The starting design was a nanobody set against the bacterial toxin RelE. All structures and binding outcomes described here came from prediction, and none was measured in an experiment.

Target: MRHCRMIKFMKTKPITVVETSVFTRRADKILGEEGRKAVIDFLANNPLAGDEIPETGGVRKVRISARGKGKSGGARVIYYYLDDDMPLFALLIYGKDEQDDMTAEQKKIVSKLAASIKGSHRRRKVK

Starting binder: QVQLQESGGGLVQAGGSLRLSCAASGTISSNASMGWYRQAPGKEREFVAAILPGGFLLYADSVKGRFTISRDNAKNTVYLQMNSLKPEDTAVYYCAVLQLDEEDGTYYYYWGQGTQVTVSS

Co-folded model of the target and the binder:
């Protein structure tokens, strides 16, 4: 039965990614410039790769393990994604050695940012 | 052009282990990401794990600590070591490469044909 389909590749439609300045500086420090670019490019093509953080209205976390020339480390990328009609927002990054999870204050801040972004998007669009 | 062939799937009891392999042929850019996705009957294809340029690894939360992705650049092969398997890991597992085409500036996904993993209780 099953005959191998010839389709072996598909052109992607990456979404635009907007980085906060805090994210850019921290990501460069934690991952290096090439690492930041690699993560951003991946998320632009895989916005659902991270897990949604409950009660944040679309804020997501993805875990990154970094194997370098020294000790292994990890990072957490916090981003907002609603749908393909708007950019994905890279909000925060922190090292596993710095924090296990977002603080209550950070969670409050990113939730407010997500709500503000969503509100601005809805005001610009008419159904 | 990239062609991918998965192997290593099969039937295993819960708690067991399998190692998936994905052999890539053709030209793989140093900027390519390689990874694994899975699709269970009646569900959408979901992300499992990826290796990004620079050696950064990403995992879905559902497989963290149980699955390990790795790559052998000399053999142009990516692996998924799956330990502590659960019935909910039952799915067709697909290898994928995400690669930038420098000529047109567009990312392309290249997919394997999939390998079945079945975990019995």
């Amino acid at each position: 039965m099953r005959h191998c389909r010839m389709i072996k590749f598909m052109k992607t439609k990456p979404i635009t990614v907007v980085e906060t300045s805090v994210f850019t500086r921290r990501a460069d420090k934690i991952l290096g410039e090439e690492g930041r670019k690699a993560v951003i490019d991946f998320l632009a093509n895989n916005p659902l790769a991270g897990d949604e953080i409950p009660e944040t209205g679309g804020v997501r976390k993805v875990r990154i393990s970094a194997r370098g020339k020294g000790k292994s480390g990890g990072a957490r990328v916090i981003y907002y994604y609603l749908d393909d009609d708007m950019p994905l927002f890279a909000l925060l990054i922190y090292g596993k050695d710095e924090q296990d999870d977002m603080t209550a204050e950070q969670k409050k801040i990113v939730s407010k940012l997500a709500a503000s972004i969503k509100g601005s998007h809805r005001r610009r669009k008419v159904k | 052009q990239v062609q991918l062939q998965e192997s290593g799937g099969g039937l295993v009891q819960a708690g067991g282990s399998l190692r998936l392999s994905c052999a890539a042929s053709g030209t793989i850019s140093s900027n390519a990401s390689m990874g694994w996705y899975r699709q269970a009957p009646g569900k959408e294809r979901e992300f499992v794990a990826a290796i990004l340029p620079g050696g950064f690894l990403l995992y879905a939360d559902s497989v963290k600590g149980r699955f390990t992705i790795s790559r052998d650049n000399a053999k142009n092969t990516v692996y998924l070591q799956m330990n502590s398997l659960k019935p909910e890991d039952t799915a067709v597992y697909y290898c994928a490469v995400l690669q930038l085409d420098e000529e047109d500036g567009t990312y392309y996904y290249y997919w394997g044909q999939g390998t079945q993993v079945t975990v019995s209780s």

Residues are numbered sequentially along each chain, not by an antibody scheme. The binder gripped the target in two places. Its CDR3 ran alongside the target segment from K8 to T12, pairing backbone to backbone through Y107, Y109 and the adjoining framework residue W111. On the other side, binder F47, A50, L52 and L58 clustered around F42 of a target helix, while F56 in CDR2 lay against target L31, G35, I64 and A66.

Each design below was made from the template, meaning the best design up to that point, and compared with it. All substitutions were in the binder.

## Design 1: L57T and Y107L

With L57T and Y107L applied, predicted binding was greatly reduced. The variant could not be placed reliably, so its contacts were unknown. In the template, L57 hydrogen bonded to target S65 through its backbone, while Y107 packed against target T12 and D41 and hydrogen bonded to D41. Leucine has neither the ring nor the hydroxyl for that job, although the threonine may also have contributed. Neither substitution was kept.

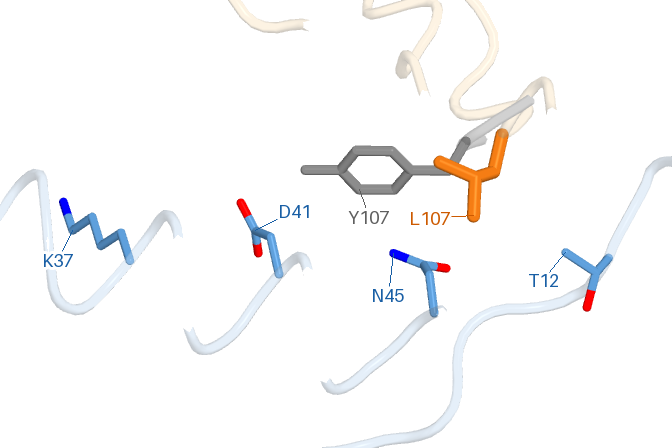
Y107L beside target T12, K37, D41 and N45, with the old side chain in gray, the new one in orange and target residues in blue. The close-ups each come from a single predicted structure, whose polar contacts are dashed; the description keeps to bonds found in a majority of the models.

## Design 2: T106N and Y107L

After T106N and Y107L, the binder was predicted to hold the target more loosely than the template did. Again no dependable pose emerged. T106 had rested against target K11, and asparagine offers less nonpolar surface to a lysine's hydrocarbon stem. Suspicion also fell on Y107L, shared with design 1, but it had not been tested alone. The template stayed.

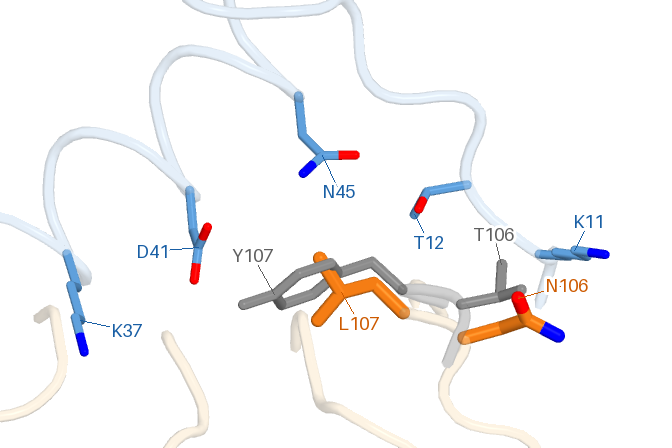
Y107L and T106N near target K11, T12, K37, D41 and N45.

## Design 3: L58S and Y109F

L58S with Y109F seemed strongly unfavorable to predicted binding and was dropped. The binder's position became uncertain. L58 had packed among target F42, V62 and I64, a hydrophobic patch that a small, polar serine would cover poorly. Phenylalanine, meanwhile, lacks the hydroxyl that allowed Y109 to hydrogen bond to target N46. Either loss could have mattered.

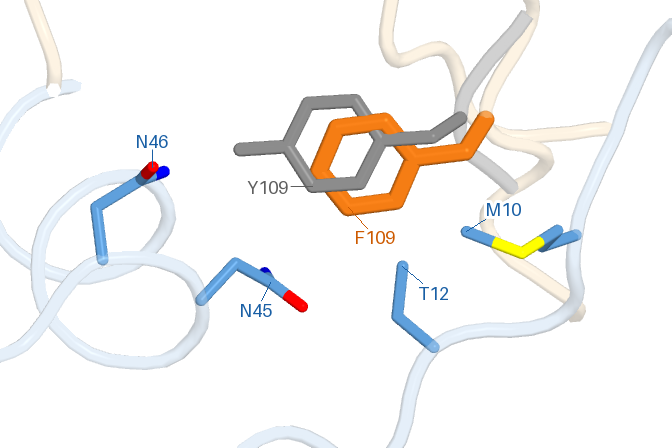
Y109F, with the variant laid onto the earlier design's pose, near target M10, T12, N45 and N46.

## Design 4: L98N and Y107L

Computed affinity decreased following L98N and Y107L. L107 kept the backbone pairing with target T12 and leaned on N45, but lost the tyrosine's packing on T12 and D41 and its hydrogen bond to D41. Where L98 had packed on target N45, the asparagine only grazed N46. Binder G54, Y59 and Y109 gained hydrogen bonds, while P53 and Y108 lost packing. The new bonds apparently did not make up for the losses, and the template remained.

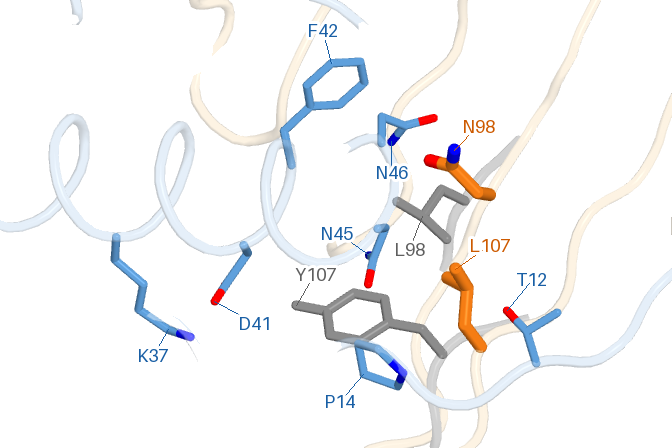
Y107L and L98N among target T12, P14, K37, D41, F42, N45 and N46.

## Design 5: G55E and Y107W

With G55E and Y107W, the target was expected to be held more tightly. G55 had hardly met the target, whereas the glutamate packed against target R67, formed a salt bridge with it and paired with its backbone. W107 gave up the hydrogen bond to target D41, but kept the contacts with T12, still packed on D41 and reached P14. A broad indole ring suits a proline's nonpolar face. Binder S33 also came against target F42. Either substitution could explain the gain, and the pair became the new template.

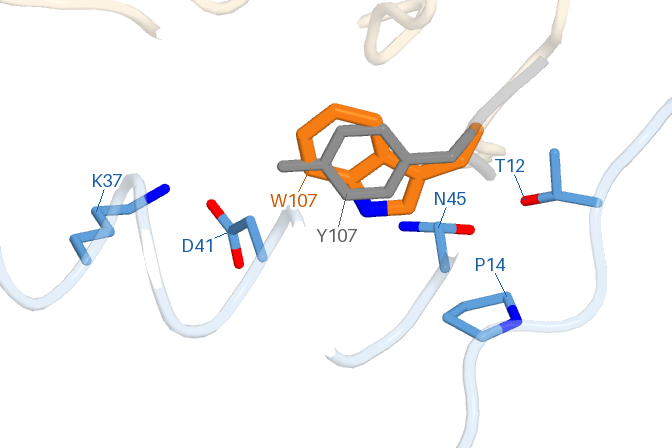
Y107W beside target T12, P14, K37, D41 and N45.

## Design 6: L57E and W107T

With L57E and W107T applied, binding was predicted to be reduced. T107 retained the backbone pairing with target T12 and found a hydrogen bond to N45, but no longer packed on T12, P14 or D41. E57 still bonded to the backbone of target S65, yet lost the packing on R67 that L57 made in this template and formed no salt bridge in exchange. Binder E55 also lost its backbone bond to R67. Polar side chains seemed a poor trade for this packing, and both were discarded.

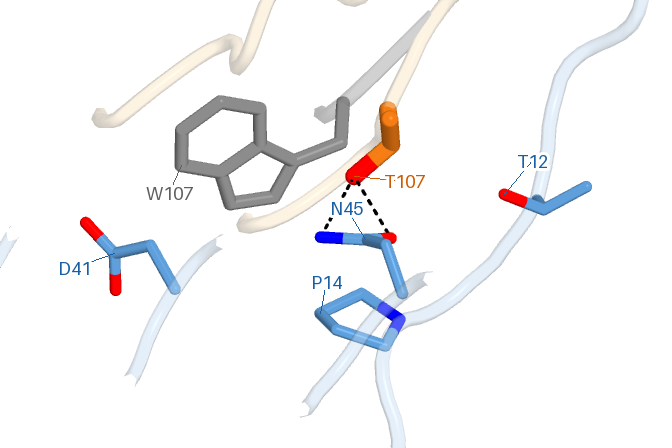
W107T beside target T12, P14, D41 and N45.

## Design 7: S33D and L52A

After S33D and L52A, the modelled hold on the target was much looser, with no trustworthy pose. Both original residues had touched target F42, and L52 had also covered A38 and V39. Alanine would leave that nonpolar face of the helix poorly filled, while aspartate would bring a charge up against an aromatic ring. The template was unchanged.

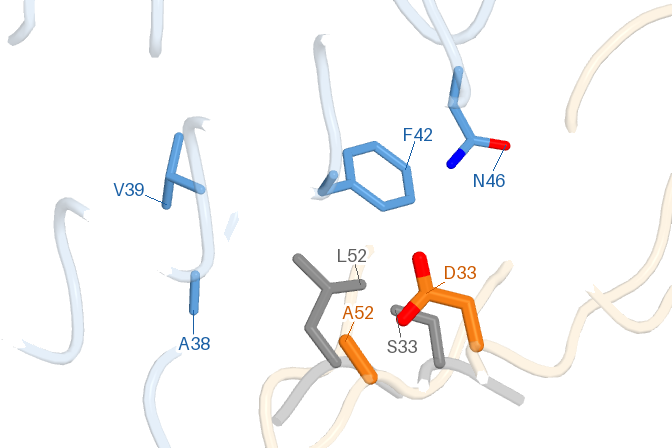
L52A and S33D near target A38, V39, F42 and N46.

## Design 8: L52Y and L57I

L52Y with L57I appeared highly unfavorable to predicted binding and was rejected. No placement was convincing. Tyrosine may have been too bulky for the space L52 occupied against target A38, V39 and F42. Together with design 7, this suggested a site that needed a close fit in size. However, isoleucine branches next to the backbone and could also have disturbed the pairing of position 57 with target S65.

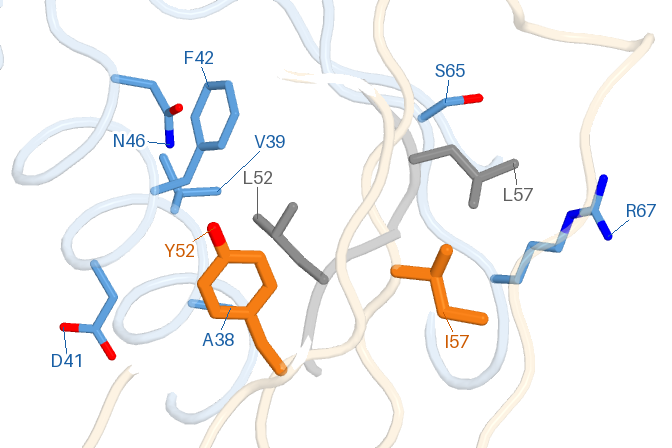
L52Y and L57I near target A38, V39, D41, F42, N46, S65 and R67.

## Design 9: A50P and Y108A

Predicted affinity fell sharply following A50P and Y108A, and the complex could not be modelled with confidence. A50 had packed on target F42 from within a binder strand, where proline's rigid ring and missing amide hydrogen tend to be disruptive. Y108A removed the ring that lay on target F9 and K11. Both halves of the interface were thus altered at once, and neither substitution was retained.

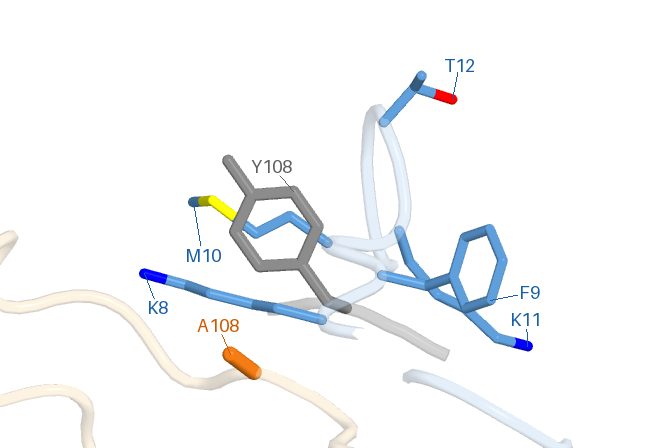
Y108A beside the target segment from K8 to T12.

## Design 10: Y108P and Y110W

With Y108P and Y110W, the target was expected to be held far more weakly. W110 packed on target F9 as the tyrosine had, but P108 only brushed F9, M10 and K11. Binder W111 lost its backbone bond with target K8, and S33 left target F42. The proline was the likelier cause, since it removed an aromatic contact and may have bent the paired stretch of CDR3. The template stood.

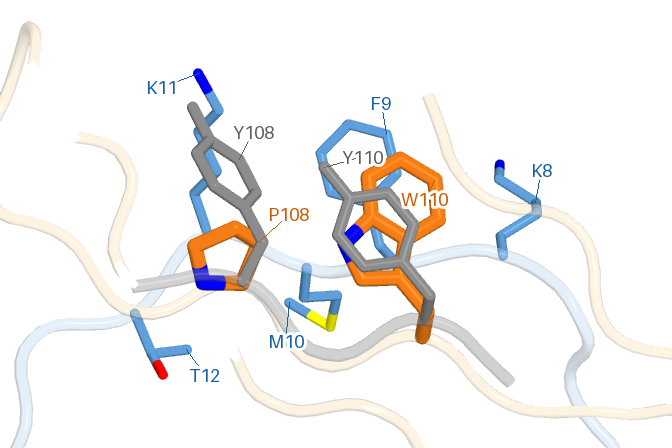
Y108P and Y110W along the target segment from K8 to T12.

## Design 11: E55G and Y109R

With E55G and Y109R applied, predicted binding was enhanced. Returning to glycine removed the salt bridge and backbone bond with target R67, and binder P53 lost contact with target A38. R109, however, preserved the tyrosine's backbone pairing with target M10, packing on T12 and hydrogen bond to N46, and added a bond to the backbone of N45. Arginine's long stem can pack while its tip donates hydrogen bonds, which plausibly explained the gain, although it was not tested alone. The salt bridge at position 55 was evidently dispensable here. This design became the template, carrying W107 and R109.

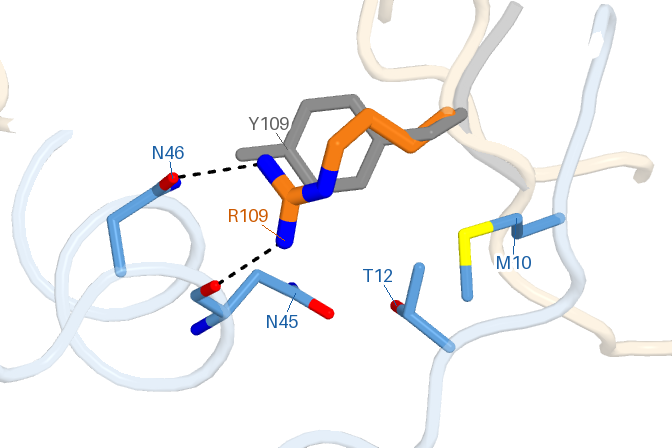
Y109R beside target M10, T12, N45 and N46.

## Design 12: F56L and T106Q

After F56L and T106Q, the binder was predicted to hold on about as tightly as the template did. L56 kept contact with target G35 and I64 but no longer reached L31 or A66. Q106 packed on target K11 as threonine had. The patch under position 56 seemed to accept a smaller side chain that was still hydrophobic. With no clear gain, the template was retained.

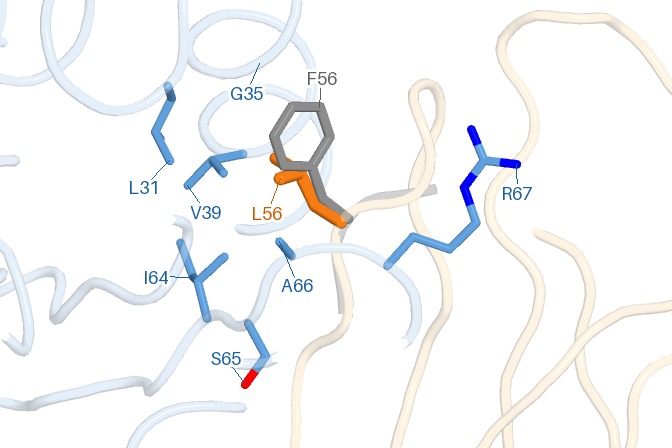
F56L near target L31, G35, V39 and I64 through R67.

## Design 13: L58R and Y59L

L58R with Y59L seemed very unfavorable to predicted binding, and no credible pose was found. Arginine would put a charge into the hydrophobic patch of target F42, V62 and I64, close to the like-charged R63. Y59 had paired with target R63 through its backbone, which leucine could in principle also do, so L58R was the stronger suspect. Neither was carried forward.

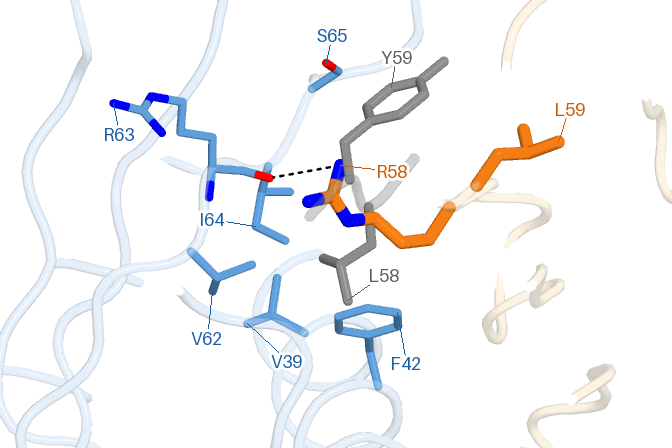
L58R and Y59L near target V39, F42 and V62 through S65.

## Design 14: L58S and Y59W

Modelled affinity decreased following L58S and Y59W. S58 hydrogen bonded to the backbone of target R63 but gave up the packing on F42, V62 and I64. W59 packed on target R63 and S65 in place of the earlier backbone pairing, and binder S33 lost touch with target F42. As in designs 3 and 13, a polar residue at position 58 accompanied a poorer prediction, suggesting that the patch needed nonpolar cover. The template stayed.

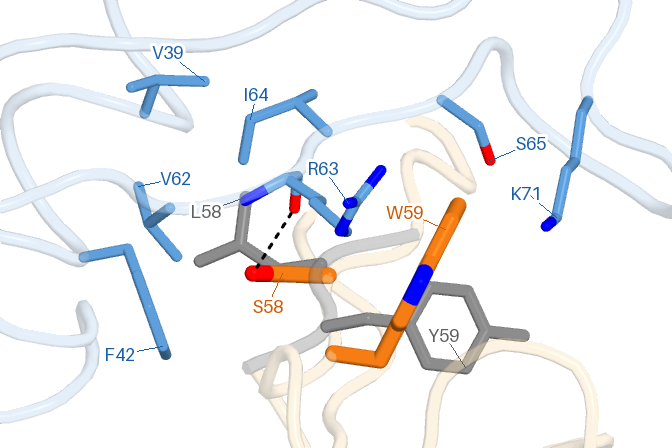
L58S and Y59W near target V39, F42, V62 through S65, and K71.

## Design 15: L98T and Y110W

With L98T and Y110W, the target was expected to be held about equally tightly. T98 still packed on target N45, and W110 on target F9. Binder W107 gained a backbone hydrogen bond to target T12, while S33 slipped off target F42. The apparent tolerance of W110 strengthened the case against the proline in design 10. The pair was not adopted.

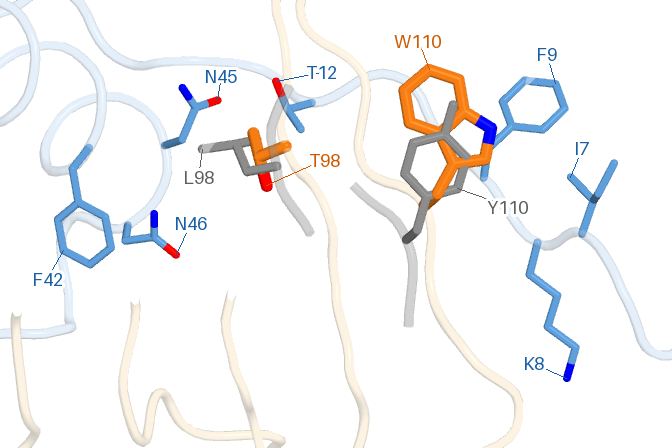
L98T and Y110W near target I7, K8, F9, T12, F42, N45 and N46.

## Design 16: G54F and F56R

With G54F and F56R applied, predicted binding was greatly reduced, and the binder took a different pose. In the template, G54 hydrogen bonded through its backbone to target R67, and F56 covered target L31, G35, I64 and A66. Now F54 packed on target F42 and N45, and R56 formed a salt bridge with D41. A charge on the nonpolar patch, or bulk in place of glycine, may have displaced the loop. The template was kept.

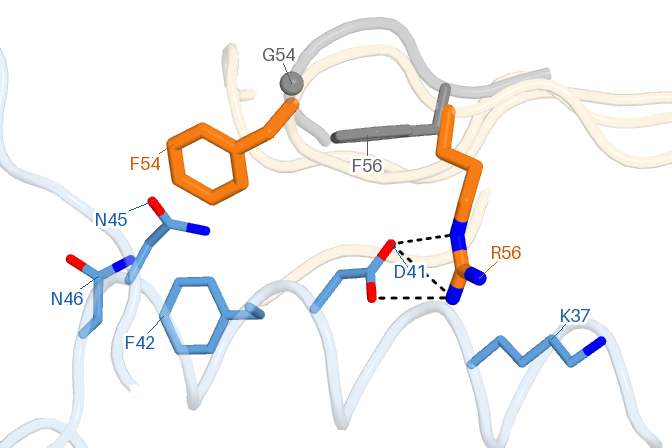
F56R and G54F, with the old binder laid onto the new pose, near target K37, D41, F42, N45 and N46.

## The resulting binder

The best overall was design 11. It differed from the start only by Y107W and Y109R, yet was predicted to bind far better, with a confidently modelled interface.

Final binder: QVQLQESGGGLVQAGGSLRLSCAASGTISSNASMGWYRQAPGKEREFVAAILPGGFLLYADSVKGRFTISRDNAKNTVYLQMNSLKPEDTAVYYCAVLQLDEEDGTWYRYWGQGTQVTVSS

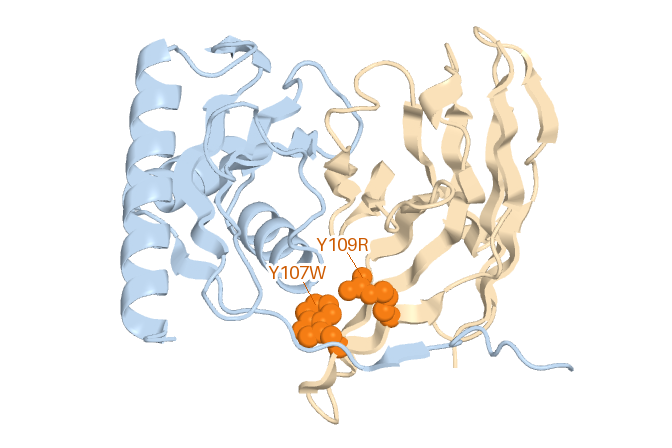
The whole final complex, with the target in pale blue, the binder in pale orange and the side chains that differ from the start as orange spheres.

## What the target wanted

The predictions favored a CDR3 whose backbone paired with target K8, M10 and T12. Along it, they favored a large aromatic at binder position 107, with tryptophan reaching target P14 and D41, and aromatics at 108 and 110 against target F9. Position 109 suited a long hydrogen bond donor, with arginine reaching target N45 and N46.

Around target F42, the predictions favored well-fitted nonpolar side chains: alanine at binder position 50 and leucine at 52 and 58. The neighboring patch took phenylalanine or leucine at 56, while 57 and 59 paired with the target backbone. Positions 98 and 106 allowed some variation, and 55 needed no charge.

Because substitutions came in pairs, the warnings are inferences. The predictions argued against leucine or threonine at 107, proline at 50 or 108, alanine at 108, a much smaller or larger residue at 52, polar or charged residues at 58, and bulk at 54 together with a charge at 56. New hydrogen bonds and salt bridges generally did not compensate for lost hydrophobic packing.